Q: The target is the bacterial large ribosomal subunit protein uL29.

Target sequence: MAFTKKVKQVYQNMTIEELKKELDKLTKEYISMNIQKSVKAPDNPMKIRNTRRLIALIKTLIREKELGIRK

Starting nanobody, numbered sequentially along the chain: QVQLQESGGGLEQAGDSLRLSCAASGLPADYLSSGWFRQAPGKEREFVAYISTILFDIYYTNSVKGRFTISRDNAKNTVYLQMNSLKPEDTAVYYCARSKSAVFDDGDGGYDYWGQGTQVTVSS

Structure prediction before any mutation:
Amino acid sequence: MAFTKKVKQVYQNMTIEELKKELDKLTKEYISMNIQKSVKAPDNPMKIRNTRRLIALIKTLIREKELGIRK
Amino acid sequence: QVQLQESGGGLEQAGDSLRLSCAASGLPADYLSSGWFRQAPGKEREFVAYISTILFDIYYTNSVKGRFTISRDNAKNTVYLQMNSLKPEDTAVYYCARSKSAVFDDGDGGYDYWGQGTQVTVSS
């Protein structure tokens, strides 16, 4: 599932600190899901994919804000 | 600011059903995740149900599994709690809540926006 404009706007409006906190939560979730995947099939395989995509989005936003490209 | 407004609370008999609604309004984007909490007299506020639009998560506290269903209507910017097979122990003020985070949290500290609450009373 592609992320909507509204979802992207929520993250774009976060501060760097909020983004880093969310990134930490998502990274922990991603690791947990990968461990469970090696034991049993996940209930929703799109959750793993969307979690990875969110992590990538947030990392990009943090870098852009740190570089001054995005407020 | 996001405003959350619960509706649908009331007085019901045990075994009956009730549907709570939580309409959101405001300037920011609508949903990363939504939750329902409840607070019975003399108790701490407790988690009831959770739904995430991004990660496709739905969670319930054990005492409501199979009886309560959380759902959403993105067009109406509204989250629902369908409460079937009501019991007197379901009597509480029910609060809807929303978080900027996409990750599940069953603690009220993980939520950024709250409604004012709607009373649900279930008599035997």

A: Every structure and every gain or loss described here comes from computation, not measurement.

Q: What happens with I54N, K100V and A102N in the nanobody?

A: Predicted affinity falls sharply, so the starting design remains the running best. Its I54, in CDR2, rests against target F3, V7 and L54, while in CDR3, K100 forms a salt bridge with target E18 and the A102 backbone hydrogen-bonds to target E22. The candidate has no reliable pose, but a polar side chain on a greasy patch and a missing charge are plausible costs.

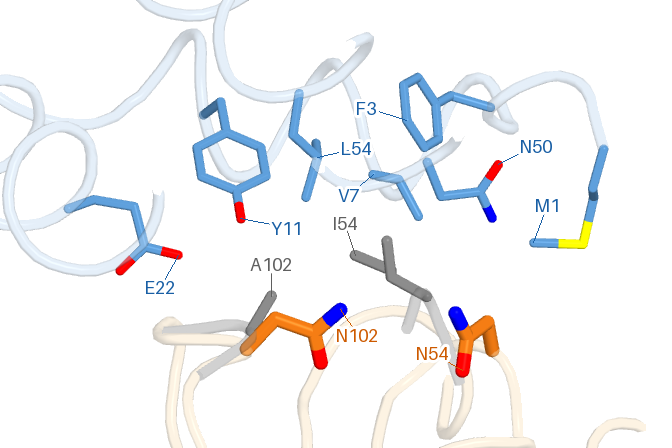
I54N and A102N are overlaid on the earlier pose near target F3, V7, E22 and L54, with old side chains gray, new ones orange and target residues blue. Only one of the repeated predictions is pictured each time, with dashes for its possible hydrogen bonds; the description keeps to bonds found in a majority of the models.

Q: How about K100L, S101K and A102Y?

A: This candidate scores far below the running best. All three original residues bond to target glutamates: K100 to E18, S101 and A102 to E22. Leucine cannot form a salt bridge, and the other replacements may crowd the loop, though no dependable pose confirms this.

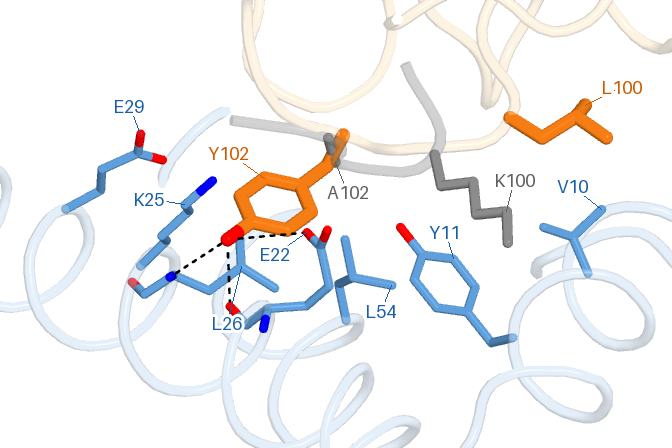
A102Y and K100L are shown with target V10, Y11, E22 and L26.

Q: And L32P, F56L and S101N?

A: Computed binding goes down steeply, and the placement becomes uncertain. Binder L32, in CDR1, normally lies against target V10 and Y11, and binder F56 against target N44 and M46. Proline could distort CDR1, leucine lacks the broad ring, and asparagine may not reproduce serine's bond to target E22.

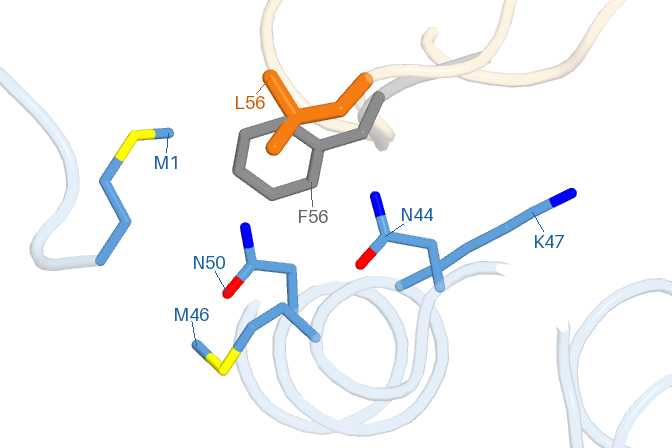
F56L is overlaid on the earlier pose beside target N44, M46 and K47.

Q: What do L32N, I54V and S101N do?

A: They are expected to hurt badly, again leaving no trustworthy pose. Binder L32 and I54 both cover hydrophobic surface near the target's N-terminus, so making one polar and shortening the other probably weakens that cover. S101N may contribute too.

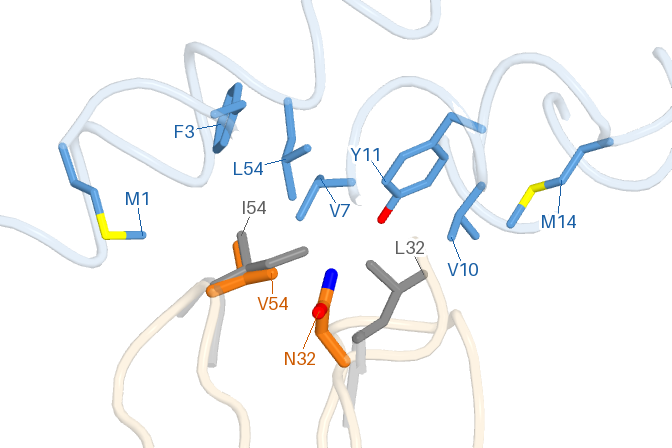
I54V and L32N are overlaid on the earlier pose near target F3, V7, V10 and Y11.

Q: What about Y31L, S34D and G109A?

A: Predicted affinity rises, and all three mutations enter the running best. None of these CDR1 and CDR3 positions touches the target consistently, before or after. Elsewhere, binder D57 no longer sits near the like-charged target E29, while binder L55 loses contact with target T51. Less repulsion or better loop shape might explain the gain, but no single mutation can be credited.

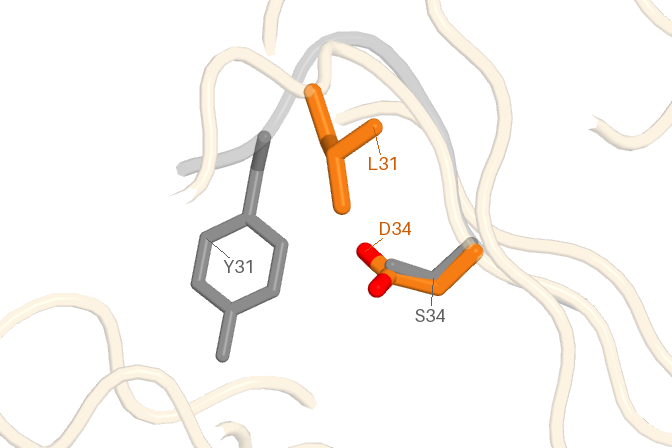
Y31L and S34D are shown, with no target residue near enough to draw.

Q: How do L55Q, A102Y and V103N fare?

A: The candidate scores far below the new running best and has no convincing pose. Binder L55 had leaned on target K47 and N50, and binder V103 on target K25, L26 and E29. Even charged residues have hydrocarbon stems, which may suit leucine and valine better than amides. Tyrosine also adds considerable bulk at binder 102.

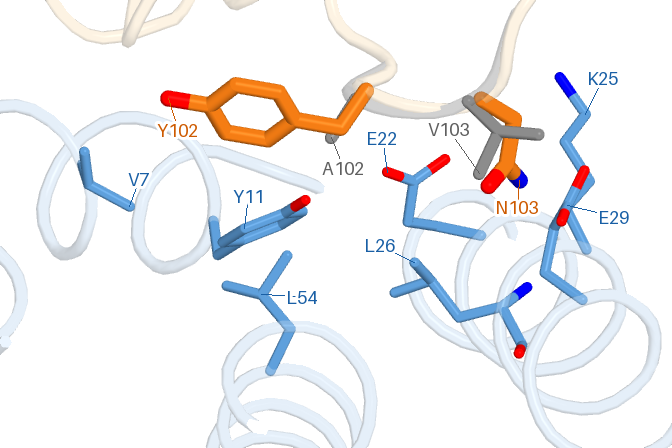
A102Y and V103N are overlaid on the earlier pose near target E22, K25, L26 and E29.

Q: What does L55Y do alone?

A: Computed binding goes down. The tyrosine keeps contact with target K47 and adds a hydrogen bond to target T51, but no longer packs against target N50. Its neighbors suffer too: binder I54 loses its backbone bond to N50, and binder F56 leaves target N44 and M46. The larger ring seems to unseat CDR2, at a cost the new bond does not repay.

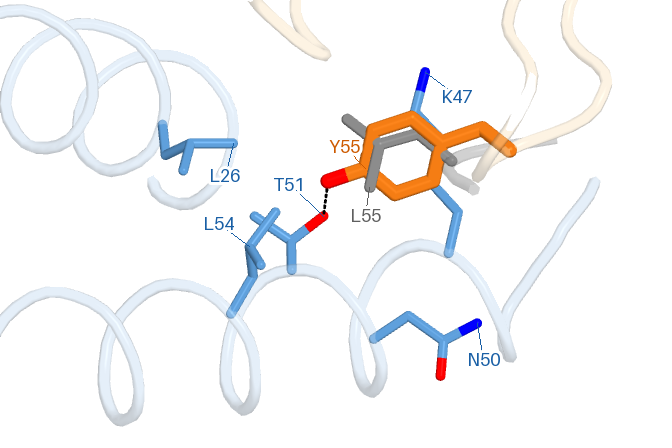
L55Y is shown among target K47, N50 and T51.

Q: And I54S, F56M and K100F?

A: These are expected to hurt greatly. Serine offers little to the hydrophobic patch that binder I54 covered, methionine replaces the ring against target M46, and phenylalanine cannot pair with the charge of target E18. With the pose unresolved, their shares of the loss are unknown.

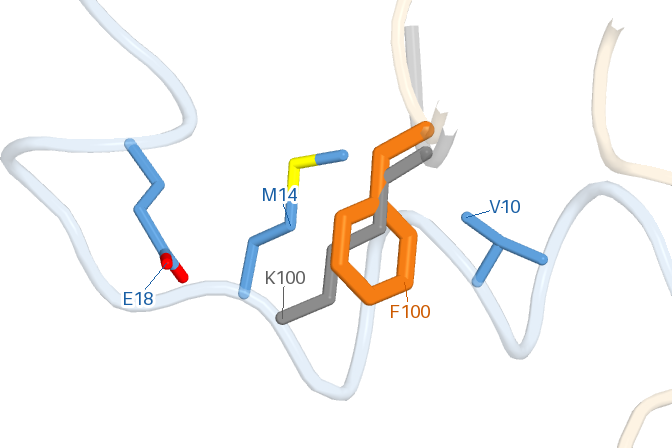
K100F is overlaid on the earlier pose near target V10, M14 and E18.

Q: What comes of A29S, I54V and D57S?

A: Predicted affinity falls a long way. Binder V54 still meets target F3 and V7 but no longer reaches target L54, and binder S57 gives up the salt bridge to target K47. CDR3 also loses the bonds from K100 to target E18 and from A102 to target E22. New hydrogen bonds, including one from the previously unengaged binder position 29 to target K6, apparently cannot compensate.

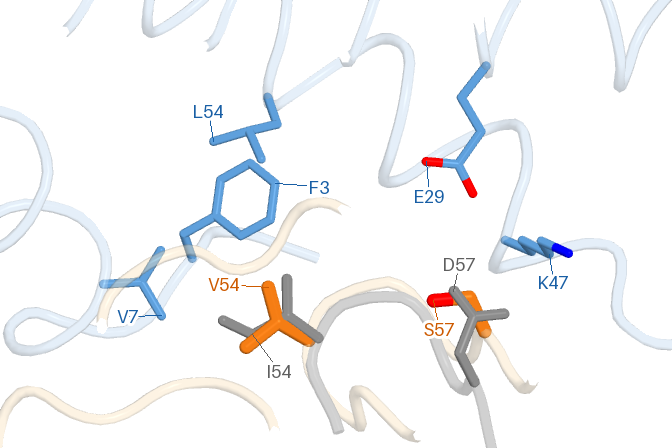
I54V and D57S are shown with target F3, V7, E29, K47 and L54.

Q: How about L32F, F56Y and V103N?

A: The result scores far below the running best, with no secure placement. Binder L32 had fitted against target V7, V10 and Y11, where a ring may be too bulky. The other mutations add polarity where binder F56 and V103 made packing contacts, which could also be costly.

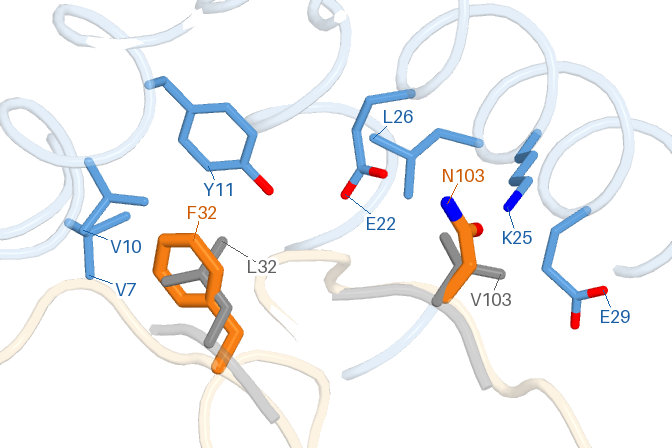
V103N and L32F are shown with target V7, V10, Y11, K25 and L26.

Q: What happens with D30Y, K100Y and A102L?

A: Computed binding goes down sharply. Binder D30 only grazed target V10, whereas Y30 packs against and hydrogen-bonds to target K6. Binder L102 keeps the backbone bond to target E22 and reaches target L54. Binder Y100 lies against target V10 and M14 but forfeits the E18 salt bridge, a plausible cost that the added packing may not cover.

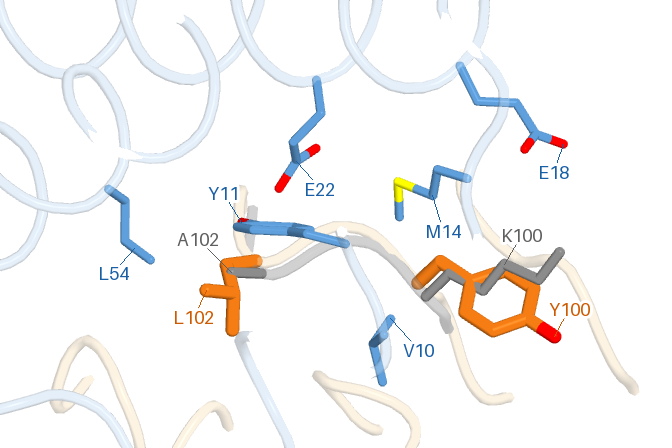
K100Y and A102L are shown with target V10, M14, E18, E22 and L54.

Q: And A29L alone?

A: It is expected to hurt. Leucine reaches target K6, where alanine had no lasting contact. CDR2 also rearranges, with binder F56 exchanging its packing on target N44 for a backbone bond, and binder L55 and Y59 gaining hydrogen bonds. These contacts do not clearly explain the decline.

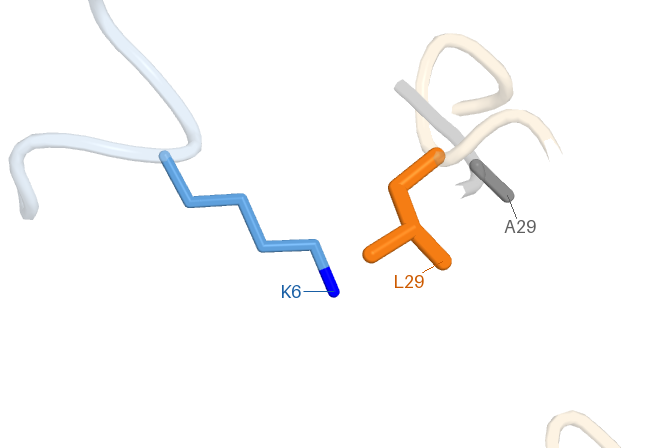
A29L is shown beside target K6.

Q: What does P28E do?

A: Predicted affinity rises, and P28E joins the running best. Neither residue holds a steady contact with the target, so the cause is unclear. Replacing proline may free the CDR1 backbone, or the negative charge may suit this lysine-rich target.

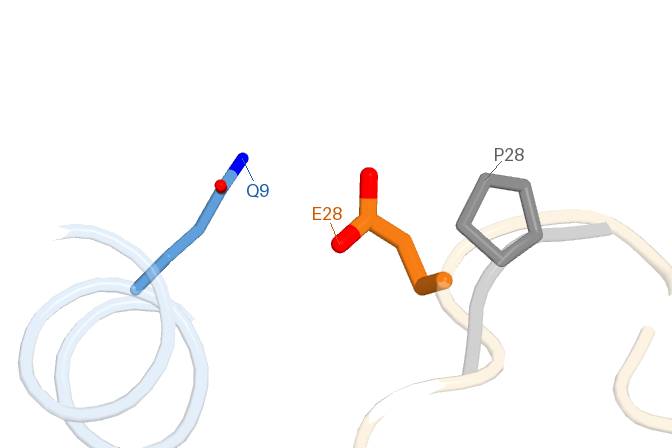
P28E is shown near target Q9.

Q: How do D30N, L32S and F56R fare?

A: They score far below the running best, in which binder D30 now forms a salt bridge with target K6. Asparagine loses that bridge, and binder S32 abandons target V7, V10 and Y11. Binder R56 makes a backbone bond to target N44 in place of the ring's packing, while binder I54 loses its bond to target N50. Both loops appear to loosen their hold.

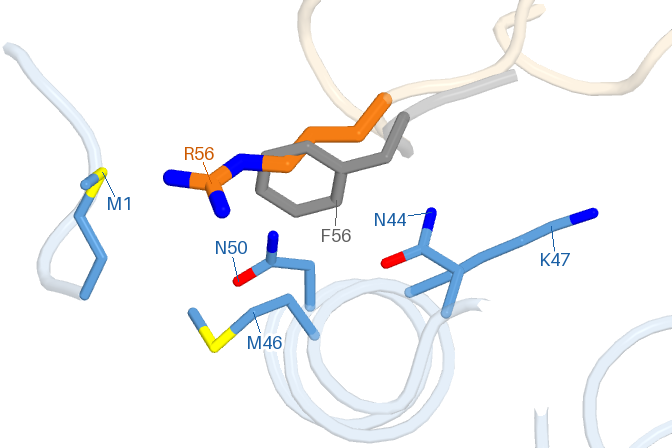
F56R is shown with target N44, M46, K47 and N50.

Q: What about E28I, D30E and Y59G?

A: Computed binding goes down. Binder E30 keeps its charge but rests against target V10 instead of pairing with target K6. Binder 28 still makes no steady contact, and G59 loses the tyrosine's faint touch on target K47. Binder L32 also leaves target V7 and CDR2 trades several contacts, so the loss may be spread across the interface.

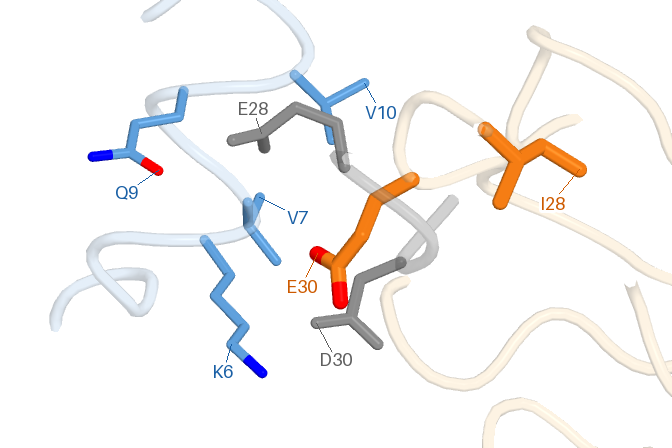
D30E and E28I are shown near target K6, V7, Q9 and V10.

Q: And D30L, L55S and F56I?

A: Predicted affinity falls steeply. Binder L30 still lies against target K6, without the salt bridge. Binder S55 only brushes target K47, where leucine had covered K47, N50 and T51, and binder I56 leaves target N44 and M46. Smaller side chains probably leave this CDR2 surface underfilled.

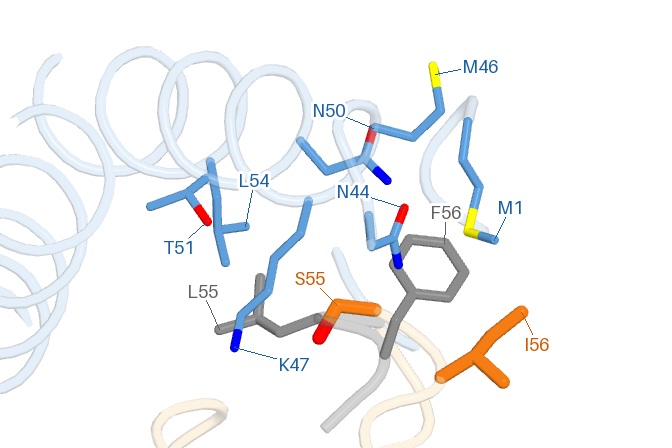
L55S and F56I are shown with target N44, M46, K47, N50 and T51.

Q: What comes of A29S, D30Y and D106S?

A: This candidate scores above the running best and replaces it, with all three mutations kept. Binder Y30 trades the K6 salt bridge for packing across target K6, V7 and V10, and binder L31 now meets V10 too. Binder 29 and 106 have no steady contact before or after. Broader CDR1 packing is a plausible cause, though D30Y is never tested alone, and both it and A29S appeared in earlier losing combinations.

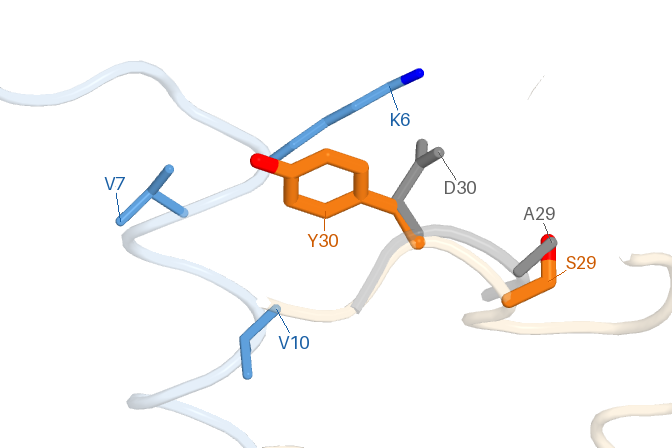
D30Y and A29S are shown with target K6, V7 and V10.

Q: How about L55F, F56M and S101Y?

A: They are expected to hurt severely. Binder F55 keeps leucine's contacts and adds target L26, but binder M56 loses the ring's hold on target N44, M46 and K47. Binder Y101 packs against target M14, E18 and E22 without serine's hydrogen bond. Binder I54 also loses target N50 and L54, suggesting that added bulk displaces established contacts.

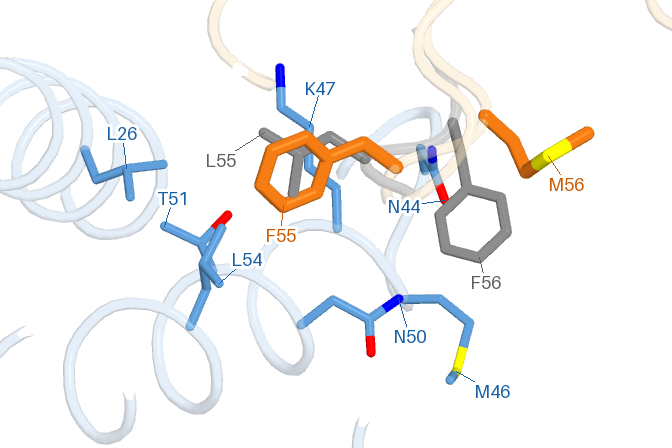
L55F and F56M are shown among target L26, N44, M46, K47 and N50.

Q: What do L31G, S101L and A102T do?

A: Computed binding goes down by a wide margin. Binder G31 barely reaches target V10, which leucine had covered, and binder L101 swaps the hydrogen bond to target E22 for packing. Binder T102 keeps its backbone bond and adds bonds to target Y11 and E22. That apparently cannot offset the losses, which extend to binder E28's bond with target N13, Y30's contact with target V7 and L55's with target K47.

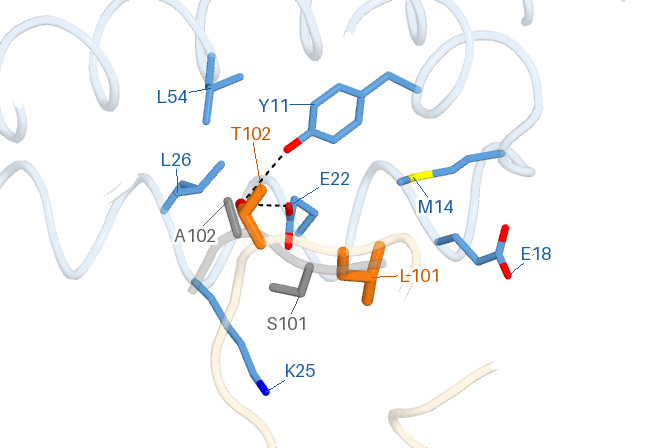
A102T and S101L are shown with target Y11, M14, E18 and E22.

Q: Which design is best overall?

A: The one carrying P28E, A29S, D30Y, Y31L, S34D, D106S and G109A. It scores far above the start and has a confidently predicted interface.

Its sequence is: QVQLQESGGGLEQAGDSLRLSCAASGLESYLLSDGWFRQAPGKEREFVAYISTILFDIYYTNSVKGRFTISRDNAKNTVYLQMNSLKPEDTAVYYCARSKSAVFDSGDAGYDYWGQGTQVTVSS

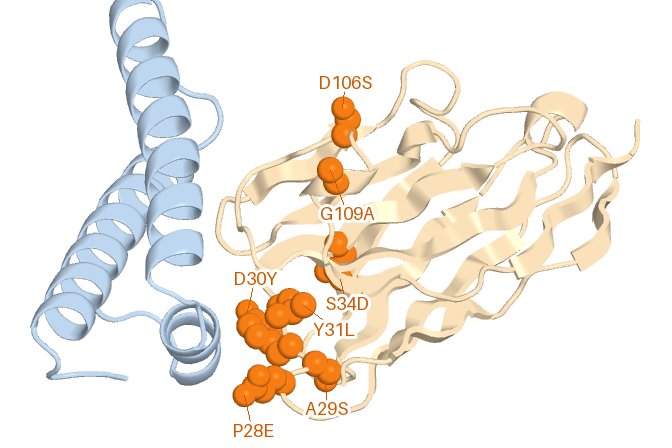
The whole final complex shows the target in pale blue, the binder in pale orange and the side chains changed from the start as orange spheres.

Q: What does this target want from a binder?

A: The predictions favor hydrophobic cover around target F3, V7, V10 and Y11, supplied by binder Y30, L31, L32 and I54. Along target N44 to T51, they favor leucine at binder 55, phenylalanine at 56 and an aspartate at 57 to pair with target K47. In CDR3, they favor a positive K100 for target E18, small S101 and A102 bonding to target E22, and a compact, nonpolar V103 against target K25, L26 and E29.

The gains come from candidates that alter CDR1, including P28E alone, while keeping the original contact residues at binder 32, 54 to 57 and 100 to 103. The predictions argue against making those packing residues polar or smaller, removing the salt bridges to target E18 and K47, or placing tyrosine at binder 55 or leucine at 29. Only those last two losses are isolated by single mutations, so the other cautions are inferences from combinations.